Target, damage-inducible protein DinB: MNTEHFPDYYKNYVQNVPEGHPLDLLDYSLKELLSALMMITEDEASKGYAPGKWSIKDILQHLIDTERIFTYRALAFARGEGQELPGYDHDSYANNAMANYRSLKLLLEELKRLRVCTKDLFASFSEEMLQRKGVANGQTVSVEQLHYIIVGHELHHLKVINEKYEFKYKR

Starting nanobody (each chain is numbered sequentially): EVQLVESGGGLVQPGRSLTLSCAASGFTFNAENMGWYRQAPGKQRELVAAIRDDIIFYADSVKGRFTISRDNAKNSIYLQMNSLRPEDTALYYCAAPLKNKEREMYWGQGTQVTVSS

The two are predicted to dock like this:
Amino acid sequence: MNTEHFPDYYKNYVQNVPEGHPLDLLDYSLKELLSALMMITEDEASKGYAPGKWSIKDILQHLIDTERIFTYRALAFARGEGQELPGYDHDSYANNAMANYRSLKLLLEELKRLRVCTKDLFASFSEEMLQRKGVANGQTVSVEQLHYIIVGHELHHLKVINEKYEFKYKR
Amino acid sequence: EVQLVESGGGLVQPGRSLTLSCAASGFTFNAENMGWYRQAPGKQRELVAAIRDDIIFYADSVKGRFTISRDNAKNSIYLQMNSLRPEDTALYYCAAPLKNKEREMYWGQGTQVTVSS
């Protein structure tokens, strides 16, 4: 998609987002993520592709955490929040989440339920609310831009999964 | 030894239905996940449908027409294929990942589905 109106900080996430209605794009990115992960075992999901790299469970937990944070920002800006919202340290969150103690099944189920809530939130916003802006992590974004950023962030991690976490199979 | 055996393929006219079956032996059917893949001539093998407990995935090309199901008592999964189209013509494979072995899958030998007038 065209990224020229996005903050530079988010352009790498949104550049590969296809054209489409944002609510449909939320369904699309979840479907693509499920396609990549449905055949992964619990054991495979607990390992990174190399020492020091996030496991699949770490990535899923990060996607869940980030979607919750971005939907909070969207809610706040849609409600006219005037205060700058803080950033967060995603490496610190990942380290403290202990995602490998969770099952892949439960992480996927949580993401699916969260996505329903995210879609309901964005569907509730009027056109005027979608255009409202606020500042988070030093970046000015609109509510509508956050919608595309959620999709782009998920597709970015899906690209990493597909490129680095390749699966082998035997006949 | 783990074996997956597909059945139910055949030649059918467009618009008709088939049910594919996959019987698993050599491991418990409560395996975490199983799926159906297909490979059309000259194409790469693609995931068509998968089931992991109550989480179900369908490829866009089959959503609304195909239904995956599981019968734990029979160690089997099924693919009900309705409203078949010529582009569904492919060799269909049942697959299950190996527990405790990184990035390895058991594959069946495949069952041919041919949809033509």

All structures and binding effects here are computed predictions, not experimental measurements.

Does Pro97Ala, in the binder's CDR3 loop, sacrifice binding strength?

Prediction: Yes, much of the predicted strength is lost. Binder Pro97 rests against target Thr41, whereas the alanine mutant cannot be placed reliably on the target. The proline's contact or rigidity may matter in this version of the loop, so the starting design is kept.

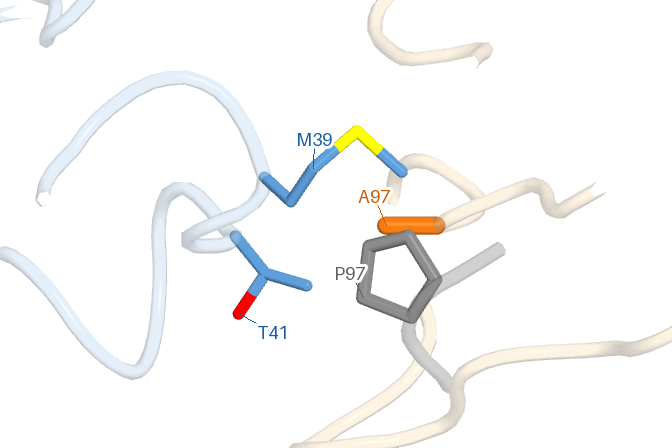
Pro97Ala beside target Met39 and Thr41, with the old side chain gray, the new one orange and target residues blue. In every panel, a dashed line is a polar contact in that particular model; the text goes by what most predictions agree on, which may be fewer bonds.

How does binding shift, if at all, with Asp53Glu and Ile55Leu in CDR2?

Prediction: Computed binding shifts sharply upward, making this the best design so far. Binder Glu53 keeps the aspartate's salt bridge to target Lys105. Leu55 still lies against target Met38 and Leu108 but trades Glu109 and Lys112 for Lys105. That lysine also gains a salt bridge from binder Asp54 and packing from binder Arg52, which stops packing against Met38. A closer fit around Lys105 may explain the gain, though neither substitution can be credited alone.

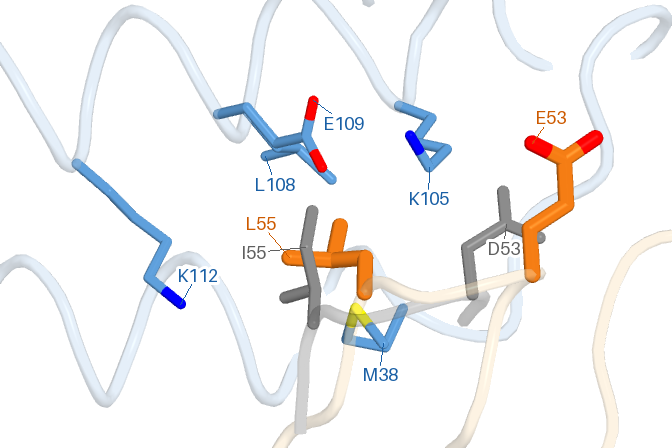
Ile55Leu and Asp53Glu with target Met38, Lys105, Leu108, Glu109 and Lys112.

Is Gly35Asn in CDR1, together with Asn100Ser in CDR3, a favourable change?

Prediction: No, it is strongly unfavourable in the model and is dropped. Binder Gly35 grazes target Met39, while Asn100 has no lasting contact. The mutant has no dependable bound arrangement. There may be little room for a side chain at position 35, but the two effects cannot be separated.

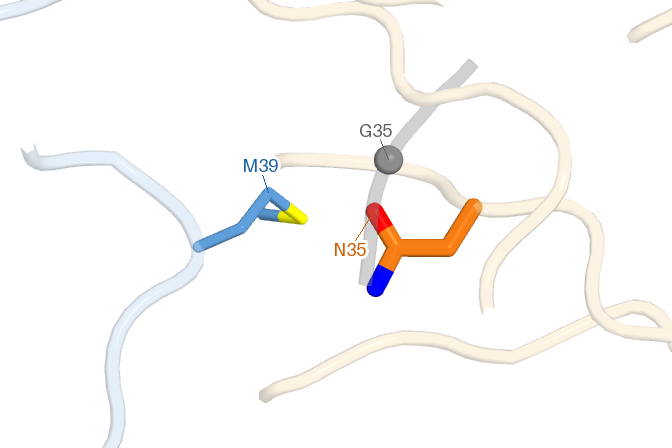
Gly35Asn beside target Met39.

Do Glu32Asp in CDR1 and Tyr106Val in CDR3 sacrifice binding strength?

Prediction: No, predicted strength is roughly preserved, and the best design so far stands. The shorter Asp32 gives up packing and a backbone hydrogen bond with target Glu42, and Val106 loses a faint touch on target Lys170. Elsewhere, binder Trp107 gains a hydrogen bond to the Lys170 backbone, while binder Leu47 leaves target Ser35 and Glu53 loses its salt bridge. These changes may be minor or may offset each other.

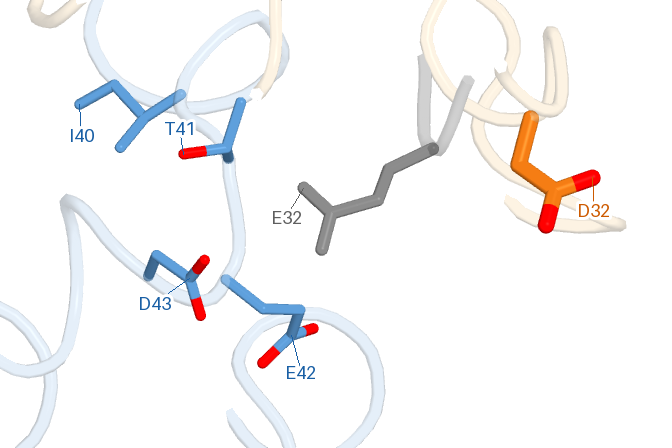
Glu32Asp with target Ile40, Thr41, Glu42 and Asp43.

Which way, if any, does binding move with Ala96Gly and Pro97Leu in CDR3?

Prediction: Modelled binding moves downward, and neither substitution is kept. Gly96 loses the alanine's slight contact with target Met39. Binder Pro97 now lies against both Met39 and Thr41 of the target, and leucine retains only Met39. In CDR1, Glu32 stops packing against target Glu42, and Asn33 loses its hydrogen bonds to the target backbone. A more flexible CDR3 base may be disturbing the neighbouring loop.

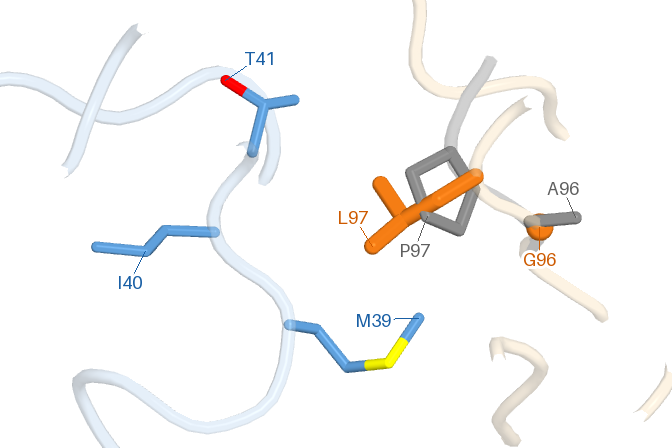
Pro97Leu and Ala96Gly near target Met39, Ile40 and Thr41, with the old binder laid onto the new pose.

Could you say whether Glu32Asn in CDR1 and Leu55Trp in CDR2 favour binding?

Prediction: They are expected to be highly unfavourable and are discarded. Binder Glu32 contacts target Glu42, and Leu55 nestles among target Met38, Lys105 and Leu108. No convincing complex emerges for the mutant. Since losing the Glu32 contacts is tolerated in the aspartate mutant, the bulky tryptophan is the likelier cause, although it is not tested alone.

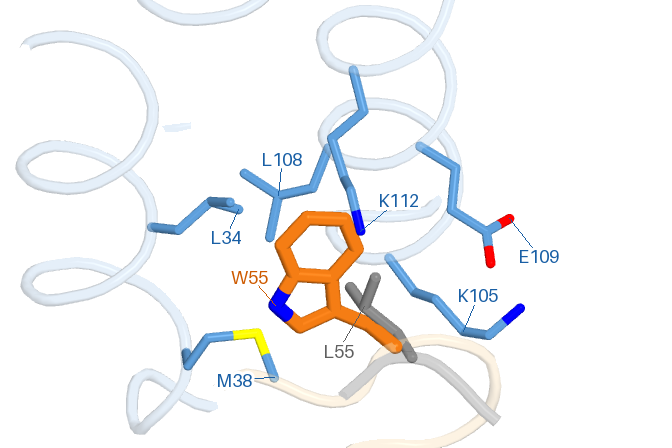
Leu55Trp, laid onto the earlier design's pose, among target residues including Met38, Lys105 and Leu108.

Is binding strength sacrificed with Arg52Pro in CDR2 and Ala96Leu in CDR3?

Prediction: Yes, the predicted loss is large, and the pair is left behind. Binder Arg52 hydrogen-bonds to the backbone of target Met38 and Ile40, forms a salt bridge with Glu42 and leans on Lys105. Proline cannot supply those polar bonds, and Leu96 may crowd the spot where alanine just reaches target Met39. Both explanations are tentative, as the mutant's placement is uncertain.

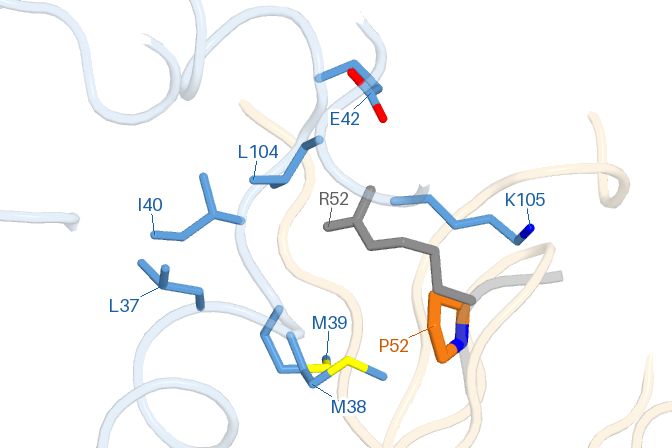
Arg52Pro, laid onto the earlier design's pose, near target Met38, Ile40, Glu42 and Lys105.

How, if at all, does binding respond to Gly35Phe in CDR1 and Glu104Trp in CDR3?

Prediction: Computed binding drops steeply, so the best design so far is unchanged. Binder Gly35 and Glu104 only brush target Met39 and Lys168, respectively, and with two large aromatics the model finds no reliable fit. Crowding at position 35 would be consistent with the asparagine mutant too, though Trp104 may contribute.

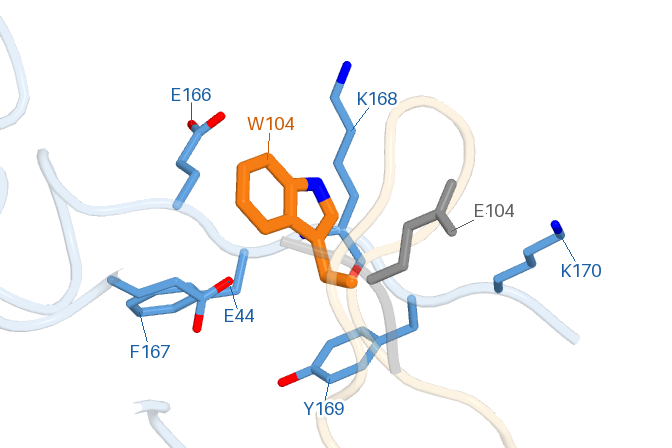
Glu104Trp, laid onto the earlier design's pose, near target Glu44 and Glu166 through Lys170.

Are Glu102Pro and Arg103Lys, both in CDR3, favourable changes?

Prediction: They are about neutral in the model and are not carried forward. Binder Arg103 lies against target Glu44 and Phe167 and shares a backbone hydrogen bond with Lys168. Lys103 instead bonds through its backbone to Glu44. Pro102 adds packing against Glu44 where the glutamate has no stable contact, and binder Leu47 loses target Ser35. This stretch seems able to exchange contacts at little cost.

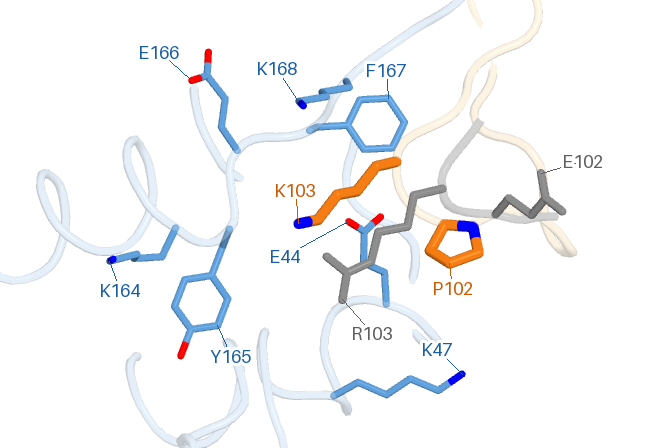
Arg103Lys and Glu102Pro with target residues including Glu44, Phe167 and Lys168.

Does Ala95Trp, at the base of CDR3, cost binding strength?

Prediction: Yes, it costs a great deal of predicted strength, and alanine stays. Binder Ala95 only skims target Met39, and the tryptophan mutant has no well-defined position on the target. The large ring probably does not fit here, either against the target or within the nanobody. A light contact need not mean there is space to fill.

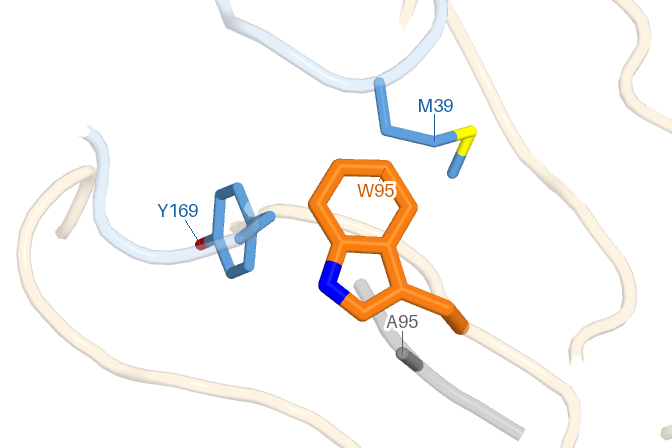
Ala95Trp with target Met39 and Tyr169.

Can you tell me how binding shifts, if at all, with Asn33Ala in CDR1?

Prediction: Modelled binding shifts upward, and this mutant becomes the best design so far. Binder Asn33 hydrogen-bonds to the backbone of target Met38 and Met39 and presses against Met39, whereas alanine touches both only lightly. Binder Arg52 loses its salt bridge to target Glu42, but a like-charge approach between binder Arg45 and target Arg171 also disappears. The contacts alone do not clearly explain the gain. A small nonpolar group may be cheaper to bury beside the methionines than an amide.

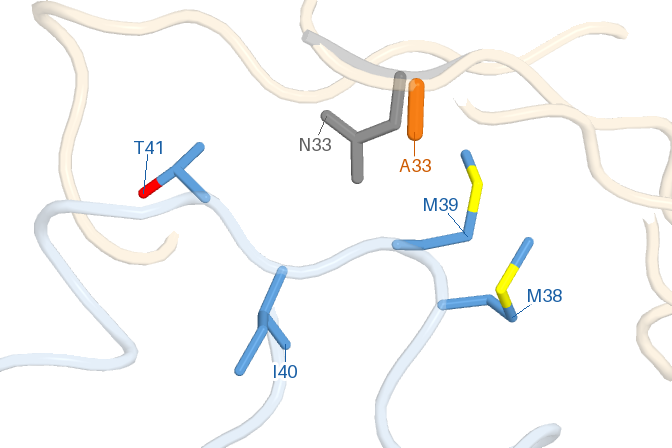
Asn33Ala with target Met38, Met39, Ile40 and Thr41.

Is the CDR3 combination of Pro97Ala, Lys99Ser, Glu104Pro and Met105Leu favourable for binding?

Prediction: Yes, it is predicted to be favourable, and all four substitutions join the best design so far. Binder Pro104 settles against target Glu44, replacing the glutamate's faint contact with Lys168. Leu105 keeps the methionine's hydrophobic contacts with target Met39 and Tyr169. Ala97 has a lighter hold than proline on target Met39 and Thr41, and Ser99 grazes Thr41 through Asp43, where lysine just reaches Asp43.

Pro97Ala is very damaging alone in the starting design, so its effect appears to depend on the surrounding sequence. Pro104 may compensate by stiffening the loop and removing a negative charge near an acidic patch, but no substitution is isolated here.

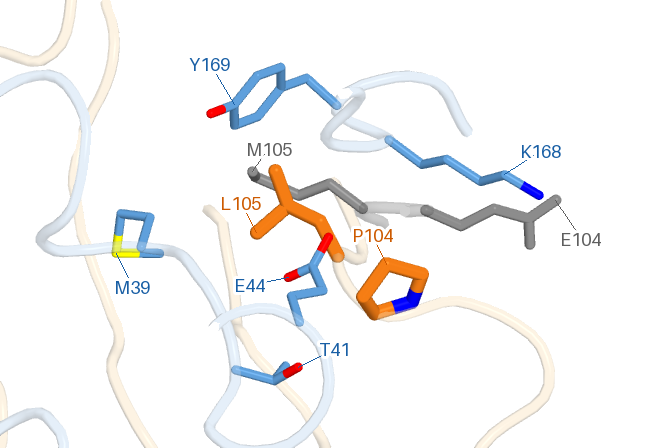
Met105Leu and Glu104Pro with target Met39, Thr41, Glu44, Lys168 and Tyr169.

Does Ile56Glu in CDR2 give up binding strength?

Prediction: No, expected strength is about the same, and isoleucine is retained. Either side chain makes only marginal contact with target Met38 and Lys112, which may be why a charge is tolerated. Meanwhile, binder Leu105 exchanges target Met39 for Arg171.

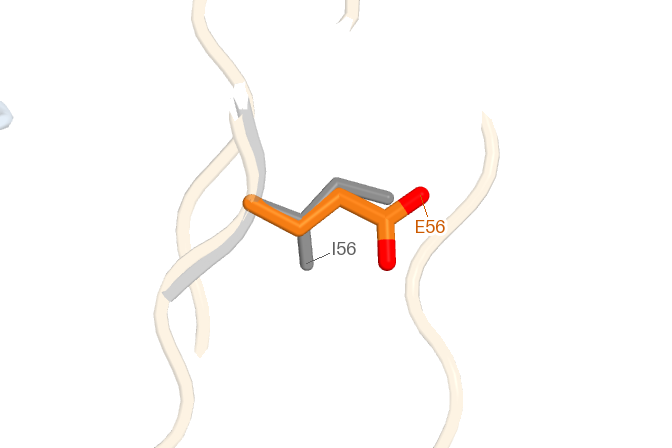
Ile56Glu, with no target residue close enough to be drawn.

What shift in binding, if any, follows Arg52Gln in CDR2 and Asn100His in CDR3?

Prediction: Computed binding falls a long way, and the mutant is set aside. Binder Arg52 bonds to the backbone of target Met38 and Ile40 and rests on Lys105, while Asn100 hardly reaches target Asp43. The mutant yields no trustworthy complex. The shorter, neutral glutamine may fail to reproduce the arginine's bonds, which would fit the proline result, but both mutants carry a second substitution.

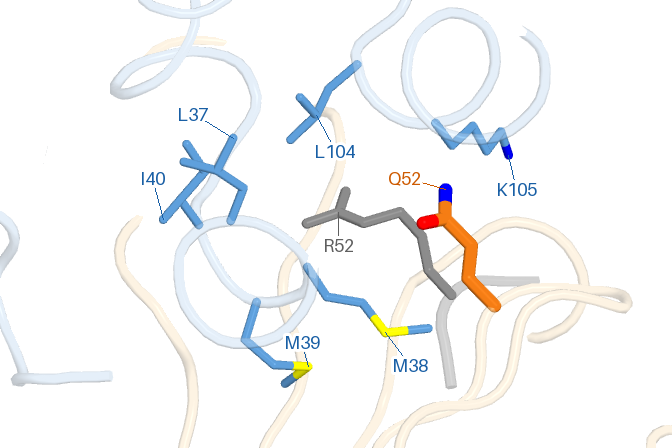
Arg52Gln with target residues including Met38, Ile40 and Lys105.

Would Ala33Phe in CDR1 and Ala95Phe in CDR3 be favourable together?

Prediction: No, they are very unfavourable in the model, and both alanines remain. In the best design so far, binder Ala33 sits against target Met39 and Ala95 lightly touches it. With two phenyl rings, no clear binding arrangement is found. Overcrowding around Met39 is a plausible cause, in line with Ala95Trp.

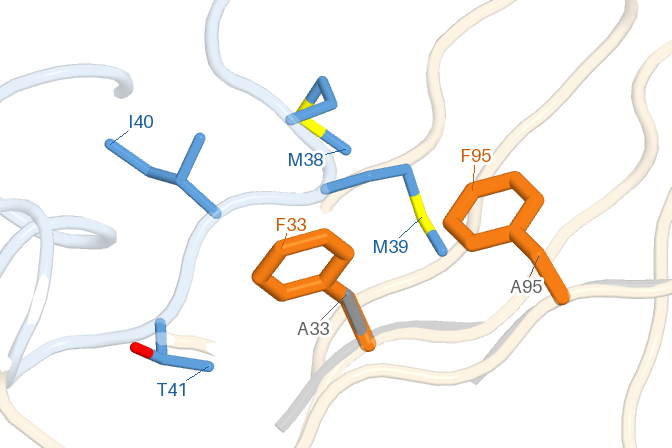
Ala33Phe and Ala95Phe, laid onto the earlier design's pose, beside target Met38 through Thr41.

Do Glu53Tyr in CDR2 and Pro104Ala in CDR3 sacrifice binding strength?

Prediction: Yes, predicted strength falls greatly, and neither is adopted. Binder Tyr53 still lies against target Lys105 but cannot form the glutamate's salt bridge. That lysine also loses its salt bridge with binder Asp54 and its packing with Arg52 and Leu55. Arg52 now packs against target Met38, and binder Glu32 comes close to the like-charged target Glu42. Ala104 keeps the contact with target Glu44, so disruption around Lys105 seems the likelier cause, although lost proline rigidity may also count.

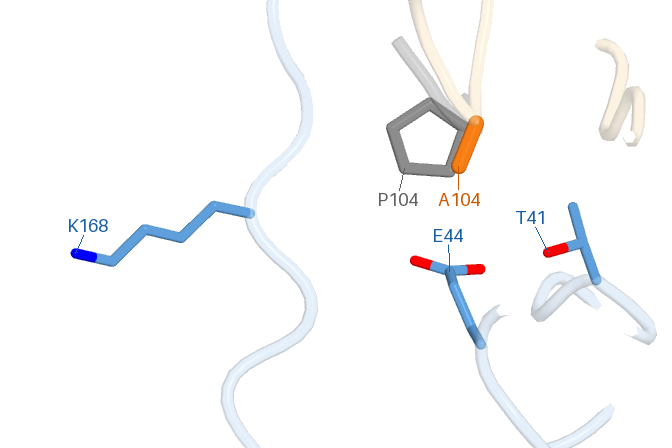
Pro104Ala with target Thr41, Glu44 and Lys168.

Which design comes out best overall?

It carries Asn33Ala, Asp53Glu, Ile55Leu, Pro97Ala, Lys99Ser, Glu104Pro and Met105Leu. Its predicted binding is far better than that of the starting design, and its interface is modelled with confidence.

Final nanobody: EVQLVESGGGLVQPGRSLTLSCAASGFTFNAEAMGWYRQAPGKQRELVAAIREDLIFYADSVKGRFTISRDNAKNSIYLQMNSLRPEDTALYYCAAALSNKERPLYWGQGTQVTVSS

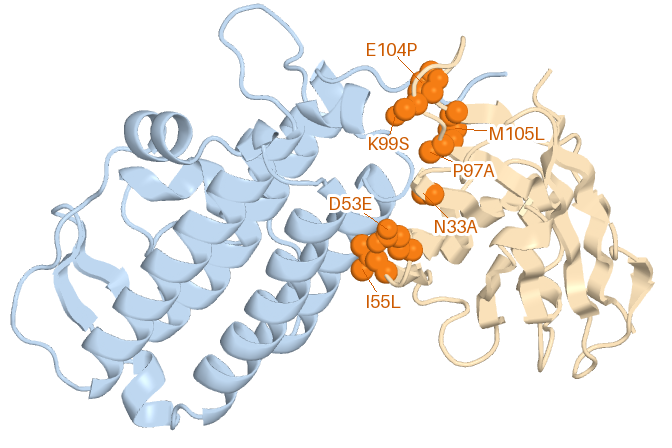
The whole final complex, with the target pale blue, the binder pale orange and side chains that differ from the start as orange spheres.

What does this target want from a binder?

The predictions favour a snug, largely nonpolar surface around target Met38 and Met39, supplied by binder Ala33, Tyr37, Leu47, Ala50, Leu55, Phe57 and Leu105. They also favour arginine at binder position 52, bonding to the target backbone at Met38 and Ile40, and acidic side chains at 53 and 54 to pair with target Lys105. Around this centre, binder Asp60 pairs with target Lys31, Pro104 meets target Glu44, and Leu105 and Trp107 cover target Tyr169.

Binder positions 56, 102, 103 and 106 appear tolerant of the substitutions tried. The predictions argue against bulk near target Met39, most directly at binder position 95 and, from paired substitutions, at 33, 35 and 96. Paired substitutions likewise caution against replacing Arg52, removing the charge at 53 or putting tryptophan at 55. Changes at 97 are best judged together with the rest of CDR3.